# Shaping a minibinder against a Bacillus cereus minor capsid protein

Target sequence: MIIKKDVPQLPKHWLIHRIEYHEYVEPSQFGGNESYKPSIVIEYVRVDLTISNTSNNTSEDVKYAGVIFIDVKNSENVPTNFVQKSKIVFEGRDYKLVNAKPCNSDIALHHWELEVI

Starting minibinder sequence: SEVEAAVEARKRLVYRLLRNNPKEAGEYALDYLEFLLEMLEGEELEKELWDVLDLLKRSGLDRKKYEKAFIEHMKKYPDNKTVKKVYDEYFINN

The site on this minor capsid protein spans a loop around Pro8, a short helical stretch with His13 and Trp14, and strands bearing Arg46, Asp48, Phe69 and Glu113. The binder meets it mainly with its first two helices. All structures and binding outcomes here come from computation, not experiment. Each mutant is made from the best design so far, the incumbent, and compared with it.

## The second helix and the fourth

The first mutant carries Y28H, and the modelled interaction gets much weaker. Binder Tyr28 lies against target Trp14 and hydrogen-bonds to target Arg46. With histidine there, no reliable pose emerges, perhaps because the shorter side chain cannot bridge the two.

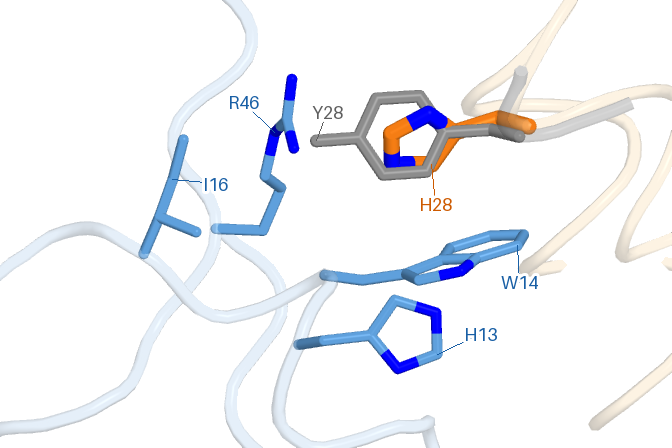
Y28H is shown beside target Trp14 and Arg46, with the old side chain gray, the new one orange and target residues blue. Throughout, dashed lines are the polar contacts of just the one model drawn; the text goes by what most predictions agree on, which may be fewer bonds.

With K76E, the modelled interaction becomes much stronger. Neither side chain at this position in the binder's fourth helix keeps steady contact with the target, so the charge reversal presumably acts indirectly. Elsewhere, binder Leu13 gains contact with target Leu10, and binder Arg16 and Leu17 make new contacts with target Asp48, while binder Asn20 loses its hydrogen bond to it. This mutant becomes the incumbent.

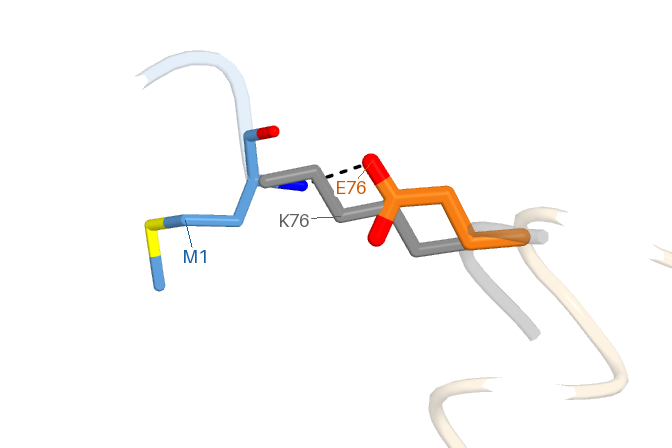
K76E is shown with target Met1.

Y28K weakens the modelled interaction sharply. Lysine still touches target Trp14, but it gives up the tyrosine's hydrogen bonds to that residue's backbone and to target Arg46, and puts a positive charge near the arginine. Binder Leu13 and Leu17 also lose contacts. Among these particular neighbours, lysine seems a poor substitute.

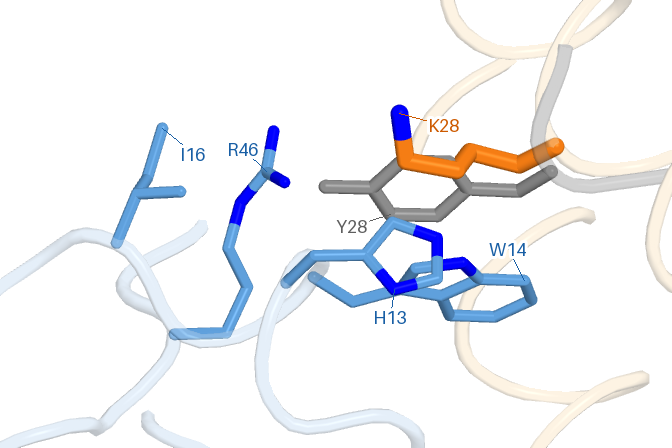
Y28K is shown near target His13, Trp14 and Arg46.

## Around target Trp14 and Asp48

The next mutant pairs N20S with D31E, and the modelled interaction gets stronger. In the binder's first helix, Ser20 hydrogen-bonds to target Asp48, whereas asparagine contacted target Leu49 and Thr50. In the second, Glu31 keeps the aspartate's hydrogen bonds to target His13 and Trp14 and, being longer, also rests against the histidine. Either change could be responsible, and both pass into the new incumbent.

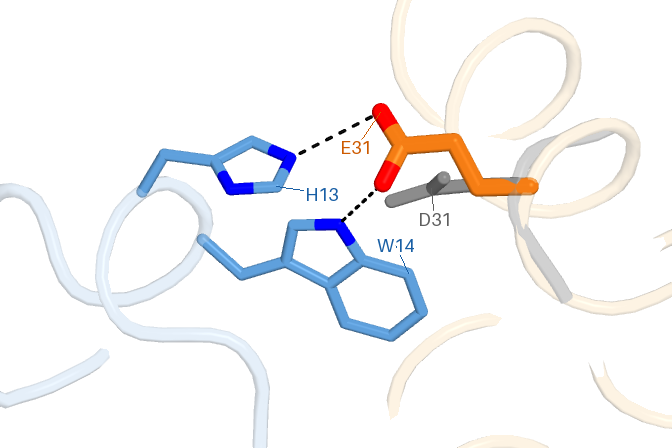
D31E is shown with target His13 and Trp14.

L17F leaves the modelled interaction far weaker. Binder Leu17 rests on target Arg46, and phenylalanine reaches target Trp14 as well. However, binder Ala6 loses contact with target Pro8, and binder Leu13 with target Leu10, suggesting that the bulky ring shifts the first helix.

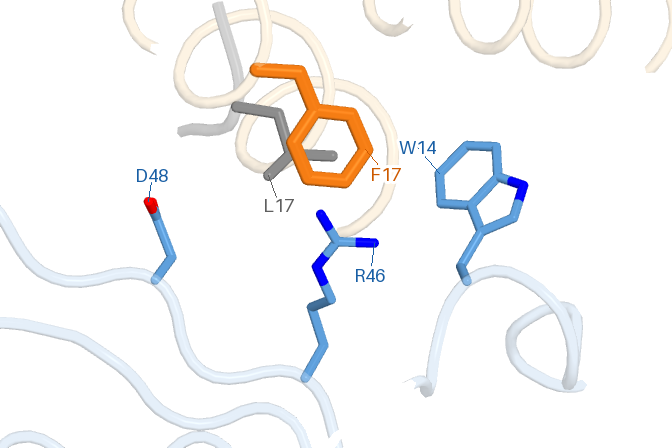
L17F is shown among target Trp14, Arg46 and Asp48.

## The periphery

After N80D, the modelled interaction is essentially unchanged. This binder loop position has no steady target contact as either amide or acid, and the incumbent stays.

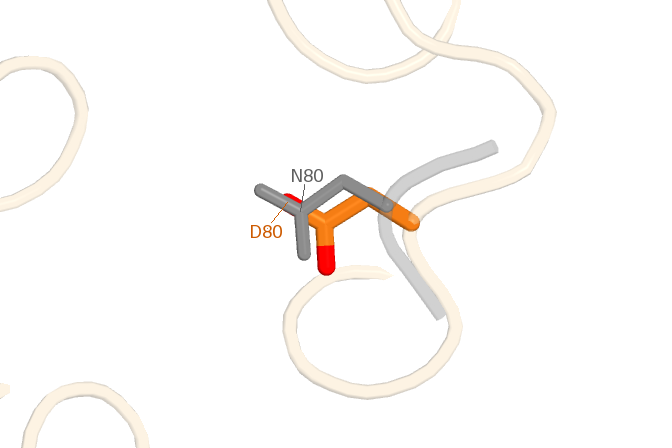
N80D is shown with no target residue close enough to draw.

E38S likewise makes little difference to the modelled interaction. Neither glutamate nor serine at this position in the binder's second helix engages the target consistently, and the change is not kept.

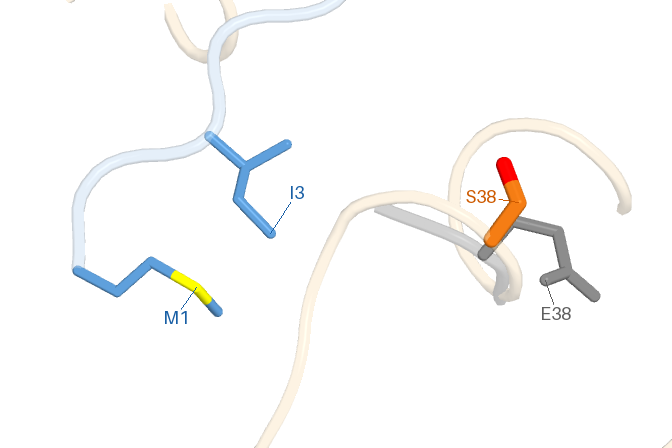
E38S is shown with target Met1 and Ile3.

## The face from target Pro8 to Phe69

R10K makes the modelled interaction weaker. Binder Arg10, in the first helix, hydrogen-bonds to the backbone of target Gln9 and lies against target Pro11 and Trp14. Lysine preserves the charge, the hydrogen bond and the tryptophan contact, but misses the proline. Arginine's broad, flat guanidinium group probably covers this surface better.

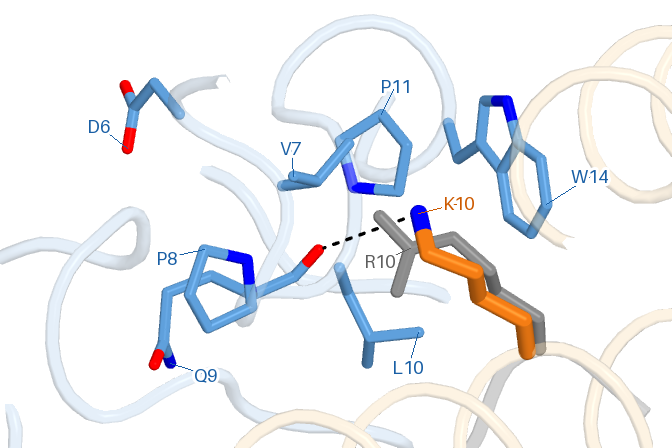
R10K is shown with target Gln9, Pro11 and Trp14.

With E31F, the modelled interaction weakens greatly. The ring touches target Pro11, His13 and Trp14 but cannot replace the glutamate's hydrogen bonds to the latter two. Added nonpolar contact apparently does not make up for losing an acceptor beside these ring nitrogens.

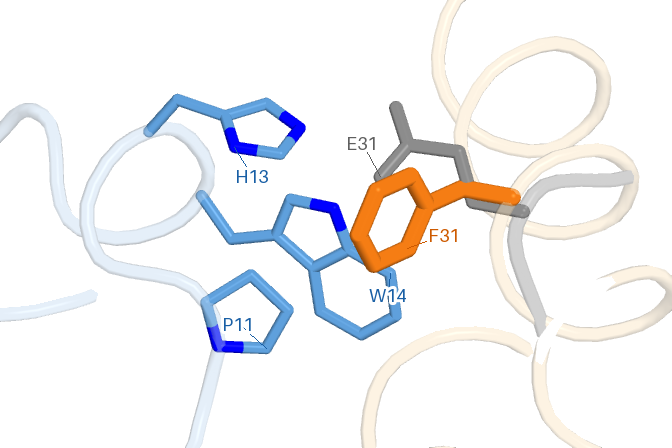
E31F is shown against target Pro11, His13 and Trp14.

Combining R12I, L13F, L17G and E76Q gives a much weaker modelled interaction. Binder Ile12 keeps contact with target Phe69 but forfeits the arginine's salt bridge to target Glu113. Binder Phe13 retains the leucine's partners except target Leu10. Binder Gly17 gives up the contact with target Arg46 and may loosen the helix, while binder Gln76 remains off the interface. The loss cannot be assigned to any one change.

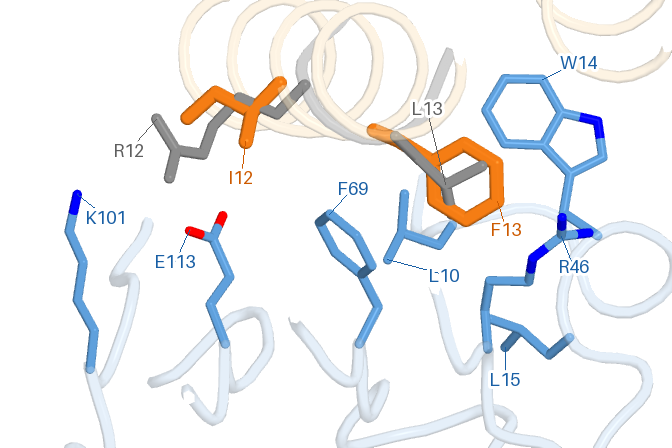
L13F and R12I are shown with target Leu10, Trp14, Arg46, Phe69 and Glu113.

L13D weakens the modelled interaction severely. Binder Leu13 sits in the middle of the interface among target Leu10, Trp14, Arg46 and Phe69, and the mutant has no dependable pose. Burying a short, charged side chain in this largely nonpolar patch is probably costly, even with an arginine nearby.

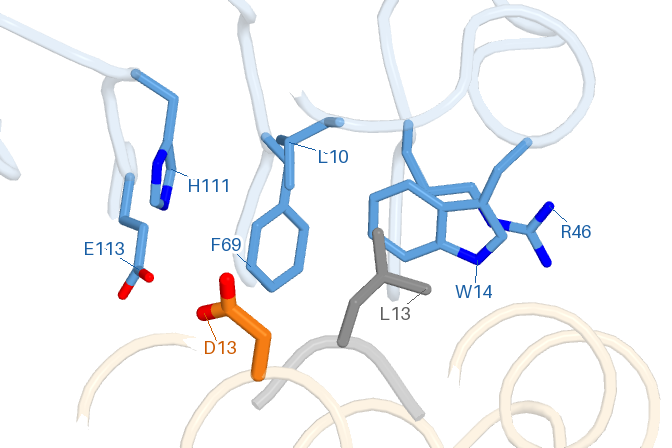
L13D is shown among target Leu10, Trp14, Arg46 and Phe69.

The A6L mutant also has a far weaker modelled interaction. Binder Ala6, early in the first helix, fits against target Pro8. With leucine, the binder cannot be placed with confidence, which suggests too little room for a larger side chain.

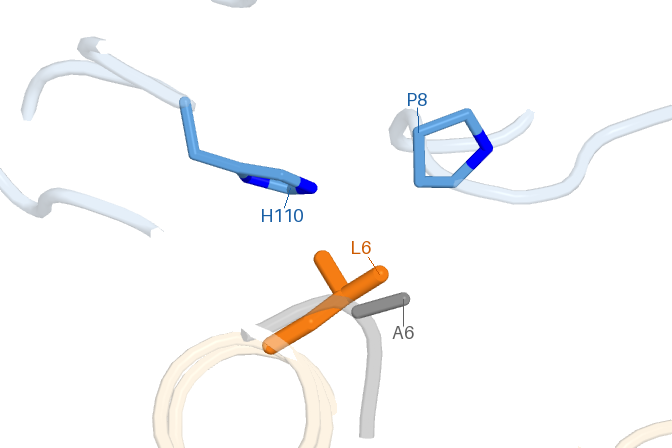
A6L, laid onto the earlier design's pose, is shown with target Pro8 and His110.

For L13T, the modelled interaction is much weaker. Again no convincing pose forms. Threonine is uncharged, so charge is unlikely to be the whole problem at binder position 13. A short, polar side chain probably fails to fill the space beside target Trp14 and Phe69.

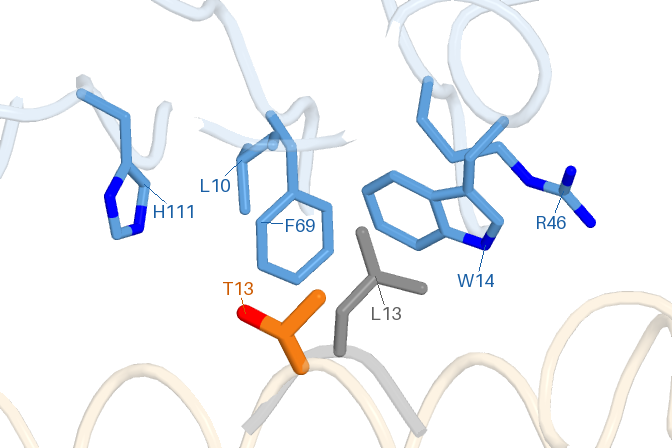
L13T is shown among target Leu10, Trp14, Arg46 and Phe69.

## Across both interface helices

Together, S20N, E31D, F35M and E38Q make the modelled interaction far weaker. The first two restore earlier residues at the binder positions that hydrogen-bond to target Asp48, His13 and Trp14. The others alter second-helix positions with no steady target contact in the incumbent. No reliable pose remains, although Asn20 and Asp31 supported one before, so the contacts alone do not explain the result.

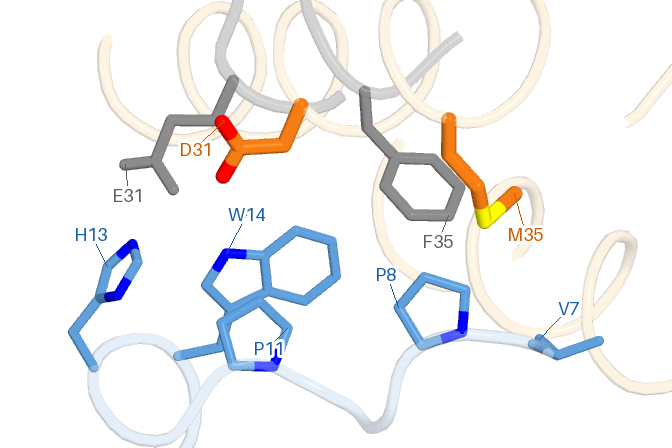
E31D and F35M are shown with target Pro8, Pro11, His13 and Trp14.

A mutant with L17V, Y28K, E31M and F35Q shows a large weakening of the modelled interaction. It alters the binder residues facing target His13, Trp14 and Arg46 all at once and yields no trustworthy pose. Methionine cannot reproduce binder Glu31's hydrogen bonds, one plausible cause among several.

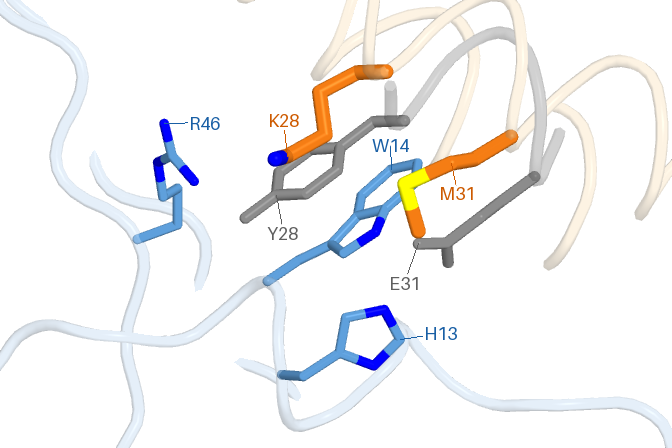
E31M and Y28K are shown with target His13, Trp14 and Arg46.

With L13F, R16Y, Y28K and E38Q, the modelled interaction gets stronger. Binder Phe13 lies against target Trp14, Arg46 and Phe69. Binder Tyr16 keeps the arginine's contacts with target Val67 and Phe69 but drops its salt bridge to target Asp48, which now hydrogen-bonds to the backbone of binder Leu17. Binder Lys28 rests on target Trp14, and binder Gln38 only grazes the target's amino terminus.

The two new rings may suit the patch around target Phe69, and removing Arg16's positive charge may make Lys28 easier to accommodate, but neither idea is tested separately. All four changes enter the incumbent, including Y28K, which was unfavorable alone.

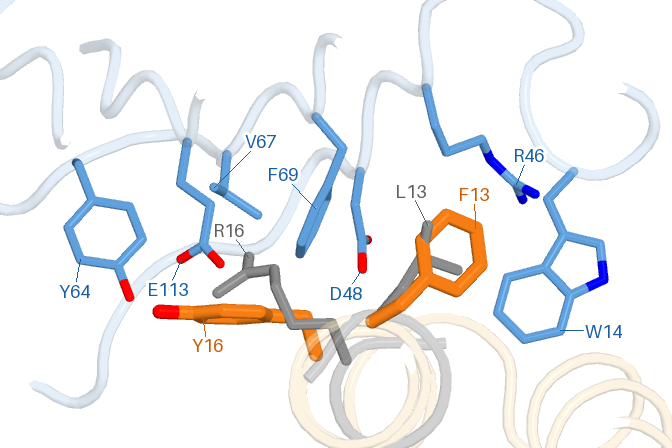
R16Y and L13F are shown with target Trp14, Arg46, Asp48, Val67 and Phe69.

## The start of the first helix

A5E strengthens the modelled interaction. Binder Ala5 touches target Ser105 and His110, and glutamate extends that contact to target Cys103, Asn104 and His111, although binder Glu2 loses touch with target Ile107. No salt bridge appears, so the gain plausibly comes from the longer side chain's reach across a fairly polar surface. The change is kept.

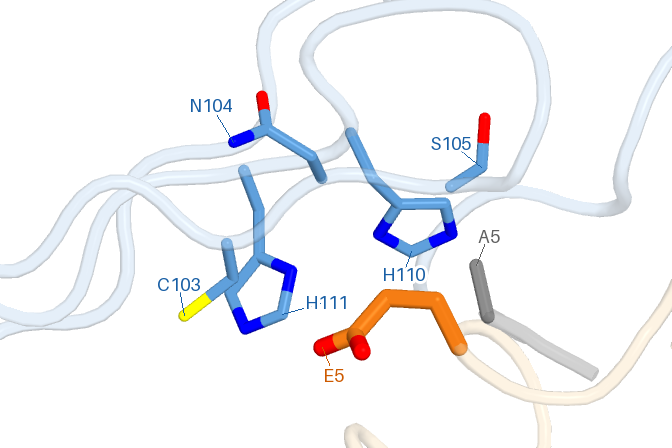
A5E is shown with target Cys103, Asn104, Ser105, His110 and His111.

## The whole interface

The A5E mutant is the best design overall. It differs from the start by A5E, L13F, R16Y, N20S, Y28K, D31E, E38Q and K76E, and has a confidently modelled pose and a much stronger predicted interaction.

Final sequence: SEVEEAVEARKRFVYYLLRSNPKEAGEKALEYLEFLLQMLEGEELEKELWDVLDLLKRSGLDRKKYEKAFIEHMKEYPDNKTVKKVYDEYFINN

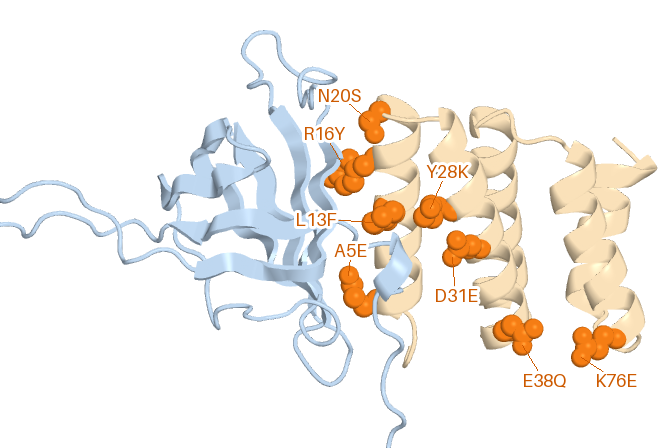
The final complex is shown with the target pale blue, the binder pale orange and side chains that differ from the start as orange spheres.

The predictions favor a large hydrophobic side chain, leucine or phenylalanine, at binder position 13, set among target Trp14, Arg46 and Phe69. Around it they favor small Ala6 against target Pro8, Arg10 across target Pro11 and Trp14, and a longer side chain such as glutamate at position 5. Binder position 31 does best with an acid that hydrogen-bonds to target His13 and Trp14. The best design also pairs binder Arg12 with target Glu113, Ser20 with target Asp48 and Glu24 with target Arg46, though none of these is tested alone. Glutamate at binder position 76 helps without steady contact.

Binder positions 16 and 28 appear to depend on their surroundings: tyrosine is preferred at 28 in single changes, while lysine is accepted in a combination that includes Phe13 and Tyr16. The predictions argue against short polar residues at binder position 13, extra bulk at 6 or 17, and trading the hydrogen bonds at 31 for nonpolar contact.